The target is the AlpA family phage regulatory protein from Burkholderiales, with the sequence: MPANGVFIRRYLRPKVAAKKLGIADSTLWLKIKTDPDFPQPIKIGPNTTVLIEDEIDHYVSTRSREAR

The starting antibody Fv, numbered sequentially along each chain, with H: and L: marking heavy and light chain residues and target residues left unprefixed, is: VH: QVQLVQSGAEVKKPGASVKVSCKASGYEFEFSGISWVRQAPGQGIEWMGWIDVEDGTTNYAQKVQGRVTMTTDRSTSTAYMDLRSLRSDDTAVYYCARTTGSIKEEGYYYIQILVWGQGTTVTVSS VL: DVVMTQSPLSLPVTLGQPASISCRSSQSLVDDKGNNRLNWFQQRPGQSPRRLIYKASFRPSGVPDRFSGSGSGTDFTLKISRVEAEDVGFYYCMQNRQQPLTFGGGTKVEIK

All structures and outcomes described here are computed, not measured: each complex is predicted and then assessed at its interface.

The first mutant changes L:arginine 37 to phenylalanine in CDR-L1. The starting design cannot be placed reliably on the target, so the arginine has no assignable partners. The mutant ranks lower and is set aside. Its placement is also uncertain, and contacts cannot explain the cost of trading a positive charge for an aromatic ring.

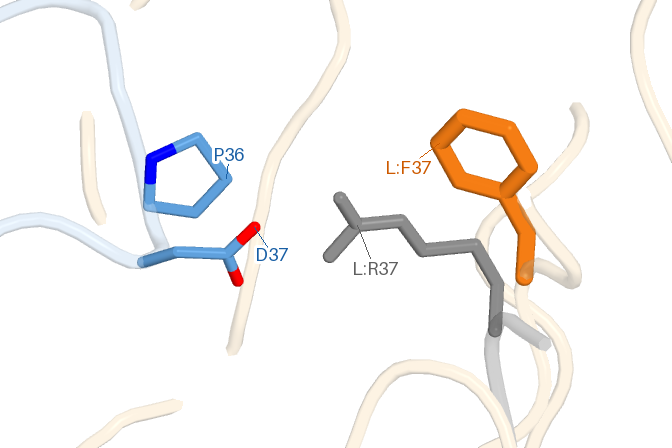
L:arginine 37 to phenylalanine is shown with Pro36 and Asp37, with the old side chain gray, the new one orange and the target residues blue. Throughout, dashed lines are the polar contacts of just the one model drawn; the description keeps to bonds found in a majority of the models.

In CDR-L2, the edit of L:serine 61 to glycine removes a small hydroxyl side chain whose contacts are likewise undefined. Predicted affinity stays about level, and the serine is retained. The glycine version has no dependable binding geometry either.

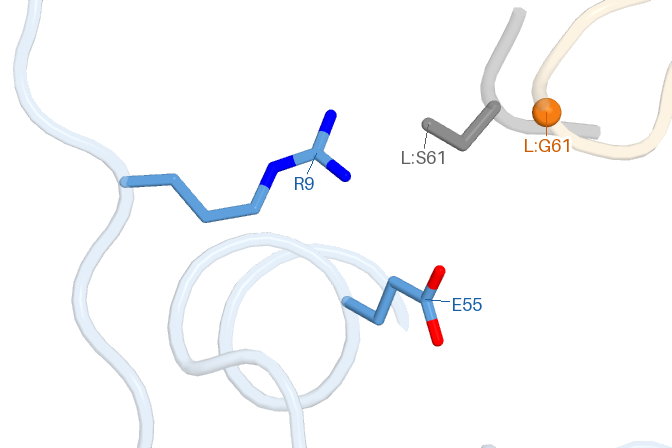
L:serine 61 to glycine is shown with the target's Arg9 and Glu55.

Changing H:tyrosine 108 to lysine replaces a CDR-H3 aromatic residue, with no established partners, by a flexible cation. This mutant ranks about the same as the starting design and is not adopted. The lysine makes no consistent contact with the target, which may be why its charge matters little.

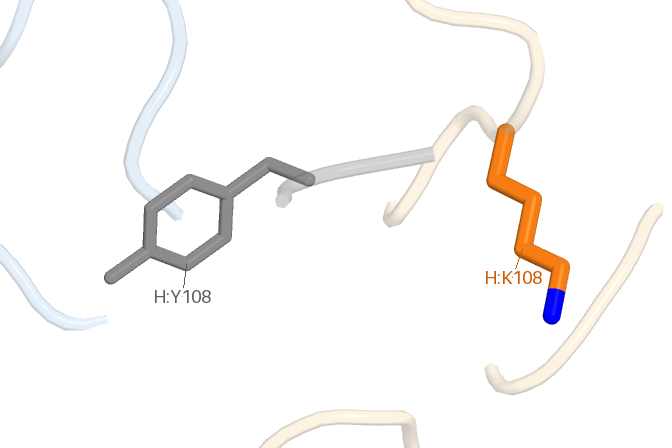
H:tyrosine 108 to lysine is shown with the old binder laid onto the new pose and no target residue near enough to draw.

The edit of H:aspartate 52 to threonine removes a negative charge from CDR-H2, where the starting contacts are again unknown. The ranking is essentially unchanged, so the aspartate stays. A neutral, branched side chain here leaves the antibody's orientation on the target unresolved.

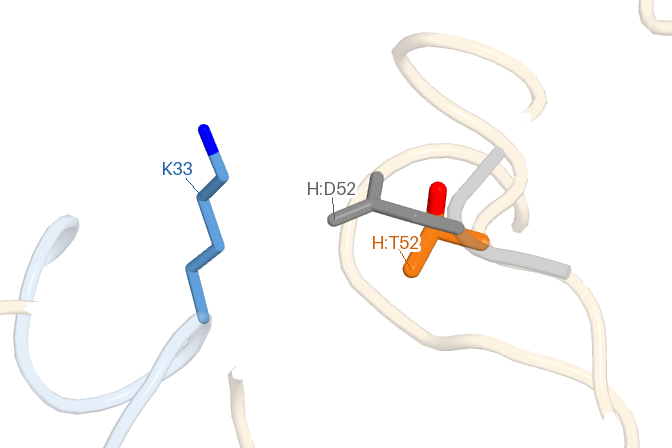
H:aspartate 52 to threonine is shown with the target's Lys33.

In CDR-H1, H:glycine 26 to leucine adds hydrophobic bulk at another position without defined contacts. The mutant is inferior by the score, leaving the starting design as the best design so far. No reliable complex emerges to explain this, although leucine may restrict a backbone conformation that glycine permits.

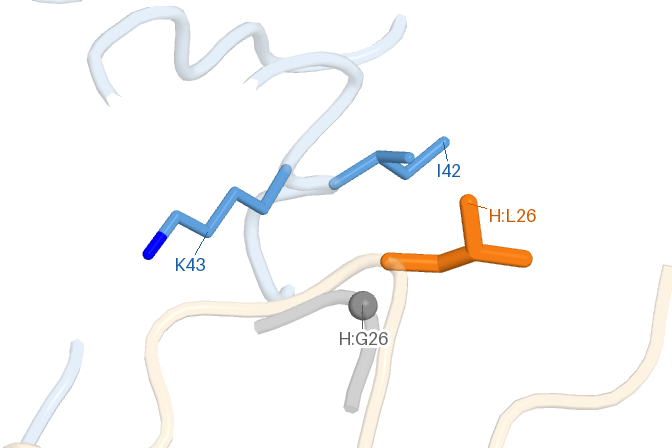
H:glycine 26 to leucine is shown with the target's Ile42 and Lys43.

The edit of L:phenylalanine 58 to aspartate exchanges a CDR-L2 aromatic ring, whose partners cannot be assigned, for a short acidic side chain. Predicted affinity rises, and the edit is carried forward. The antibody now takes a defined position on the target, with L:Asp58 hydrogen bonding to His58 in a helix. A carboxylate probably suits this polar surface, which also presents Thr62 and Arg65, better than a ring with no polar group.

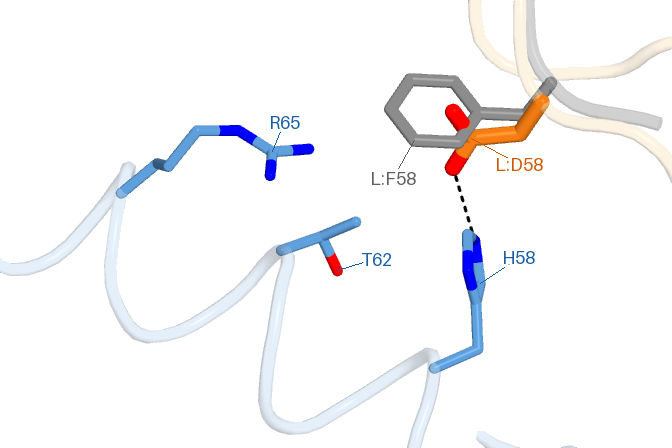
L:phenylalanine 58 to aspartate is shown with the target's His58, Thr62 and Arg65.

On this background, H:tyrosine 110 to glutamine alters a CDR-H3 residue that only grazes Pro36 in a target loop. The edit is computed to be roughly neutral and is not kept. Glutamine brushes the proline just as lightly, suggesting that so marginal a contact does not require an aromatic ring.

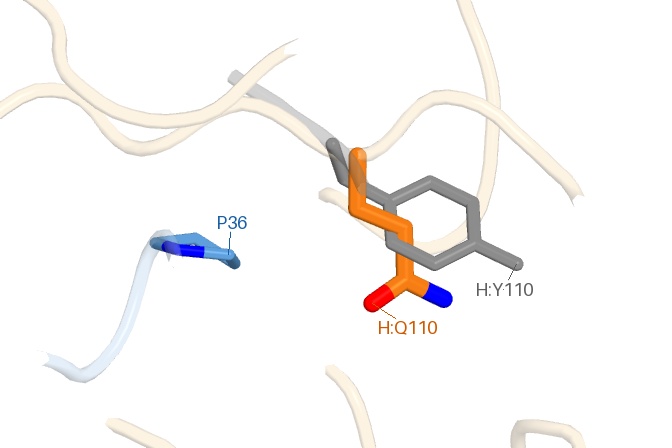
H:tyrosine 110 to glutamine is shown with the target's Pro36.

The next mutant changes H:glutamate 28 to tyrosine in CDR-H1. The glutamate lies against Lys43, forms a salt bridge with it and hydrogen bonds to Thr49, both in target strands. The mutant ranks worse than the best design so far and is discarded. It no longer docks in a dependable way, plausibly because tyrosine is bulkier and lacks the charge that pairs with the lysine.

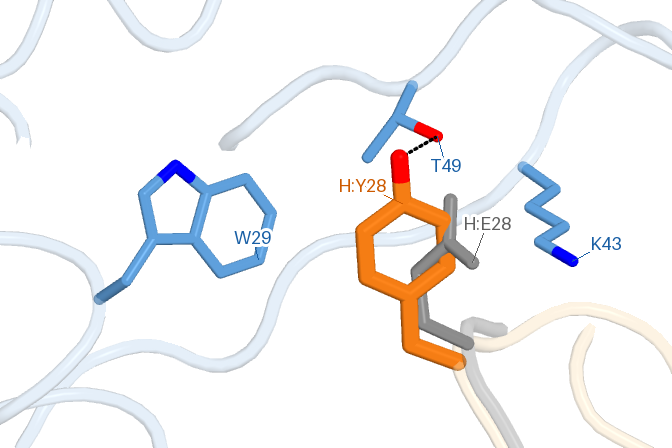
H:glutamate 28 to tyrosine is shown with the target's Trp29, Lys43 and Thr49.

The edit of H:tyrosine 110 to glutamate revisits the residue that skims Pro36. Predicted affinity falls sharply, and the tyrosine is retained. The arrangement of the complex becomes uncertain. Since the similarly sized glutamine is tolerated, the negative charge is the likely cause, perhaps through repulsion from Asp35 and Asp37 on either side of the proline.

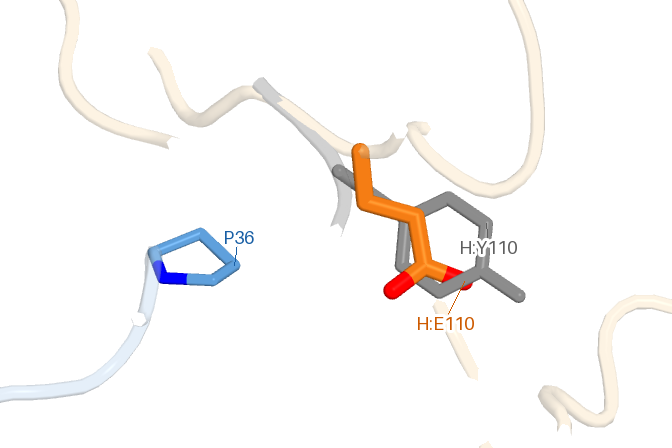
H:tyrosine 110 to glutamate is shown with the target's Pro36.

Also in CDR-H3, H:threonine 100 to alanine shortens a residue that hydrogen bonds to the Pro36 backbone and rests against Gln40. This mutant ranks higher and becomes the best design so far. Alanine gives up the hydrogen bond but fits against both Pro36 and Gln40, while new hydrogen bonds join H:Ser32 to Gln40 and H:Arg98 to the Pro41 backbone. The smaller side chain seems to let the heavy chain settle more closely, repaying the lost bond through its neighbors.

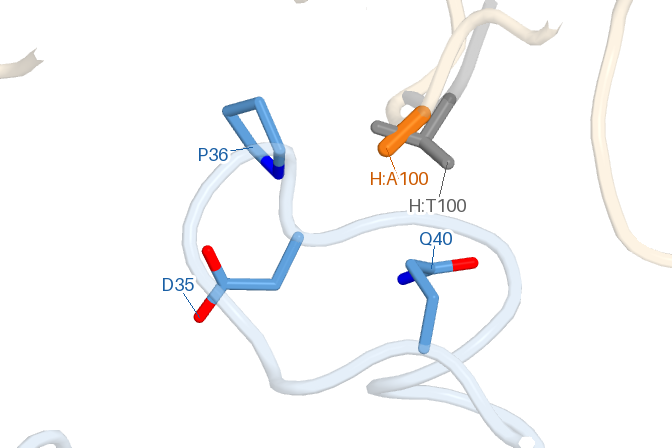
H:threonine 100 to alanine is shown with the target's Asp35, Pro36 and Gln40.

Changing H:tyrosine 27 to leucine removes a CDR-H1 ring in faint contact with Pro41 and Lys43. The edit is computed to be unfavorable and is dropped. Leucine keeps only a glancing contact with Lys43. H:Glu28 gains contact with Trp29 and a hydrogen bond to Thr49, and the backbones of H:Gly101 and Lys33 become hydrogen bonded. However, the bonds from H:Ser32 to Gln40 and from H:Arg98 to Pro41 disappear, as does the fit of H:Ala100 against Pro36. The tyrosine may therefore act mainly by positioning the surrounding loops.

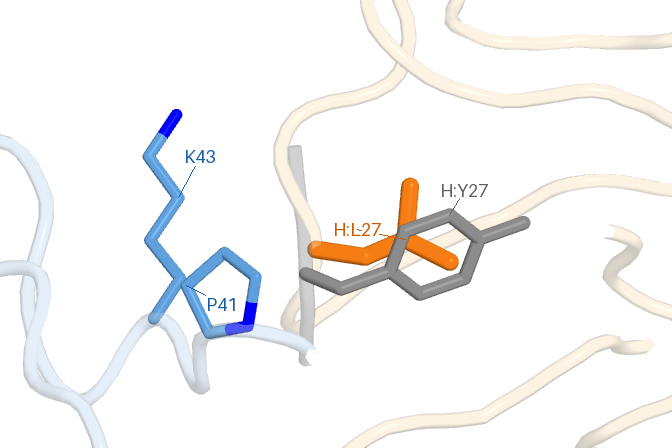
H:tyrosine 27 to leucine is shown with the target's Pro41 and Lys43.

The edit of H:glutamine 112 to serine shortens a CDR-H3 side chain that leans on Pro36. The mutant ranks far better, and the serine joins L:Asp58 and H:Ala100 in the best design so far. It stays against Pro36 and adds a hydrogen bond to that residue's backbone, probably because the short side chain holds its hydroxyl at a suitable distance from the carbonyl. L:Lys55 also comes near the similarly charged Arg65, a potential repulsion that is apparently outweighed.

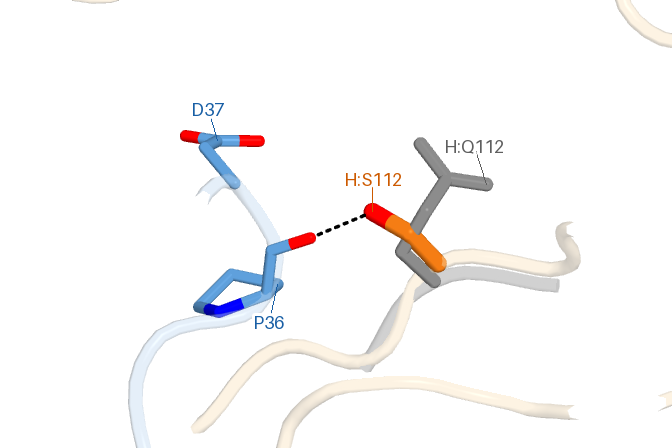
H:glutamine 112 to serine is shown with the target's Pro36 and Asp37.

With H:tyrosine 27 to tryptophan, a larger ring replaces one that now lightly contacts Pro41, Ile42 and Lys43. The result is far inferior by the score, so the tyrosine stays. Tryptophan grazes Pro41 and Lys43, H:Glu28 gains Trp29 and Thr49 as partners, and H:Arg98 shifts its hydrogen bond from the Pro41 backbone to Gln40. H:Ser32 loses its bond to Gln40, and H:Ala100 its fit against Pro36. Leucine brings the same losses, which suggests that the particular shape of tyrosine supports these central contacts.

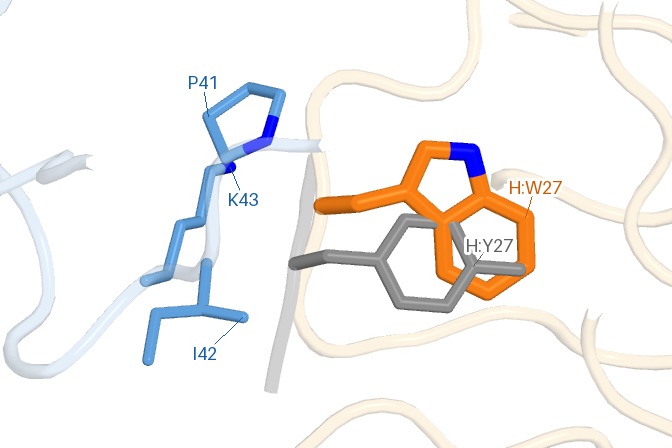
H:tyrosine 27 to tryptophan is shown with the target's Pro41, Ile42 and Lys43.

The edit of L:arginine 37 to alanine truncates a CDR-L1 side chain that, in the best design so far, forms a salt bridge with the target's Asp37. Predicted affinity falls steeply, and the edit is rejected. The antibody can no longer be positioned with confidence. Phenylalanine here also ranks lower, in the starting background, so the missing positive charge is a more likely explanation than lost bulk alone.

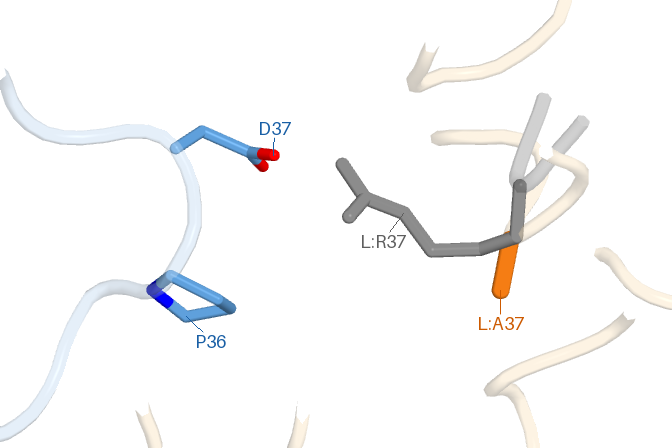
L:arginine 37 to alanine is shown with the target's Pro36 and Asp37.

In CDR-H3, H:glycine 101 to aspartate adds an acidic side chain where the glycine runs lightly along Lys33, Thr34, Asp35 and Pro36. This mutant ranks much lower and is not retained. Its complex is too uncertain for new contacts to be read. Crowding against the target, repulsion from Asp35 and reduced backbone freedom are all possible causes.

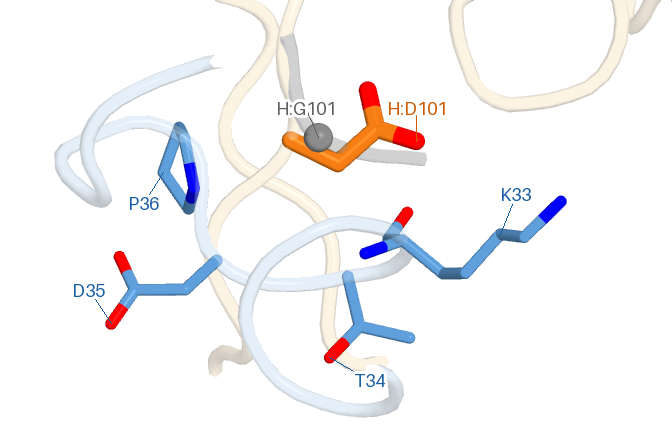
H:glycine 101 to aspartate is shown with the target's Lys33, Thr34, Asp35 and Pro36, with the mutant laid onto the earlier design's pose.

The adjacent edit, H:serine 102 to glycine, removes a side chain from a position in slight contact with Lys33 and Thr34. The mutant ranks worse, and the serine is kept. Glycine skims the same residues, while L:Lys33 approaches the target's Arg63 and L:Lys55 withdraws from Arg65, exchanging one pairing of positive charges for another. These contacts do not clearly explain the decline, though glycine may make CDR-H3 too flexible.

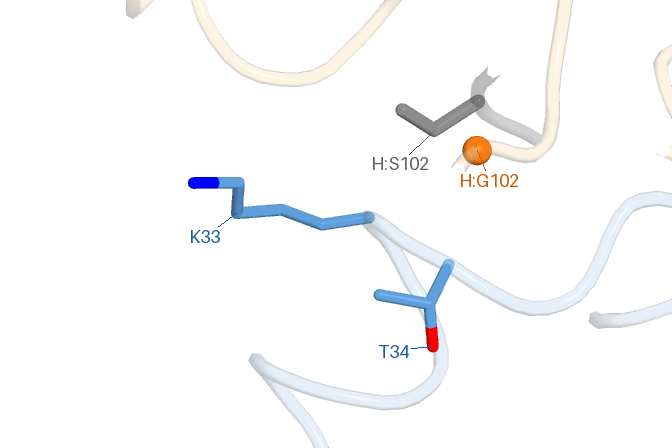
H:serine 102 to glycine is shown with the target's Lys33 and Thr34.

The best design overall combines L:phenylalanine 58 to aspartate, H:threonine 100 to alanine and H:glutamine 112 to serine. It ranks far higher than the starting design, and its interface is predicted with moderate confidence. Its sequence is: VH: QVQLVQSGAEVKKPGASVKVSCKASGYEFEFSGISWVRQAPGQGIEWMGWIDVEDGTTNYAQKVQGRVTMTTDRSTSTAYMDLRSLRSDDTAVYYCARTAGSIKEEGYYYISILVWGQGTTVTVSS VL: DVVMTQSPLSLPVTLGQPASISCRSSQSLVDDKGNNRLNWFQQRPGQSPRRLIYKASDRPSGVPDRFSGSGSGTDFTLKISRVEAEDVGFYYCMQNRQQPLTFGGGTKVEIK

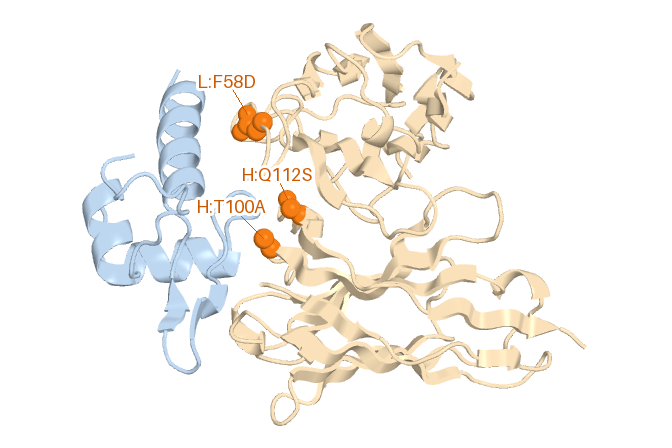
The whole final complex is shown with the target pale blue, the binder pale orange and the side chains that differ from the start as orange spheres.

The predictions favor a binder that meets the target from Pro36 to Pro41 with small CDR-H3 side chains: H:Ala100 to fit against Pro36 and Gln40, and H:Ser112 to offer a hydroxyl to the Pro36 backbone. Around them, H:Tyr110 rests on Pro36 and H:Leu114 on Gln40, while H:Ser32 and H:Arg98 hydrogen bond to Gln40 and the Pro41 backbone, respectively.

Beyond this center they favor complementary charges. A positive L:Arg37 pairs with Asp37, an acidic H:Glu28 with Lys43, and an acidic L:Asp58 with Arg65 in the final model, where it also hydrogen bonds to His58. Other modelled contacts are untested by edits, including the salt bridge from H:Glu54 to Lys33, H:Phe31 against Trp29, H:Val2 against Ile42, and L:Tyr54 and L:Lys55 against Asp37.

The predictions disfavor acidic side chains in place of H:Gly101 or H:Tyr110, near the target's acidic loop, and neutral replacements for L:Arg37 or H:Glu28. They also favor preserving residues that seem to shape the binding loops: H:Gly26, whose backbone hydrogen bonds to that of Lys43, and H:Tyr27 and H:Ser102, whose replacements lower predicted affinity even though their direct contact with the target is slight.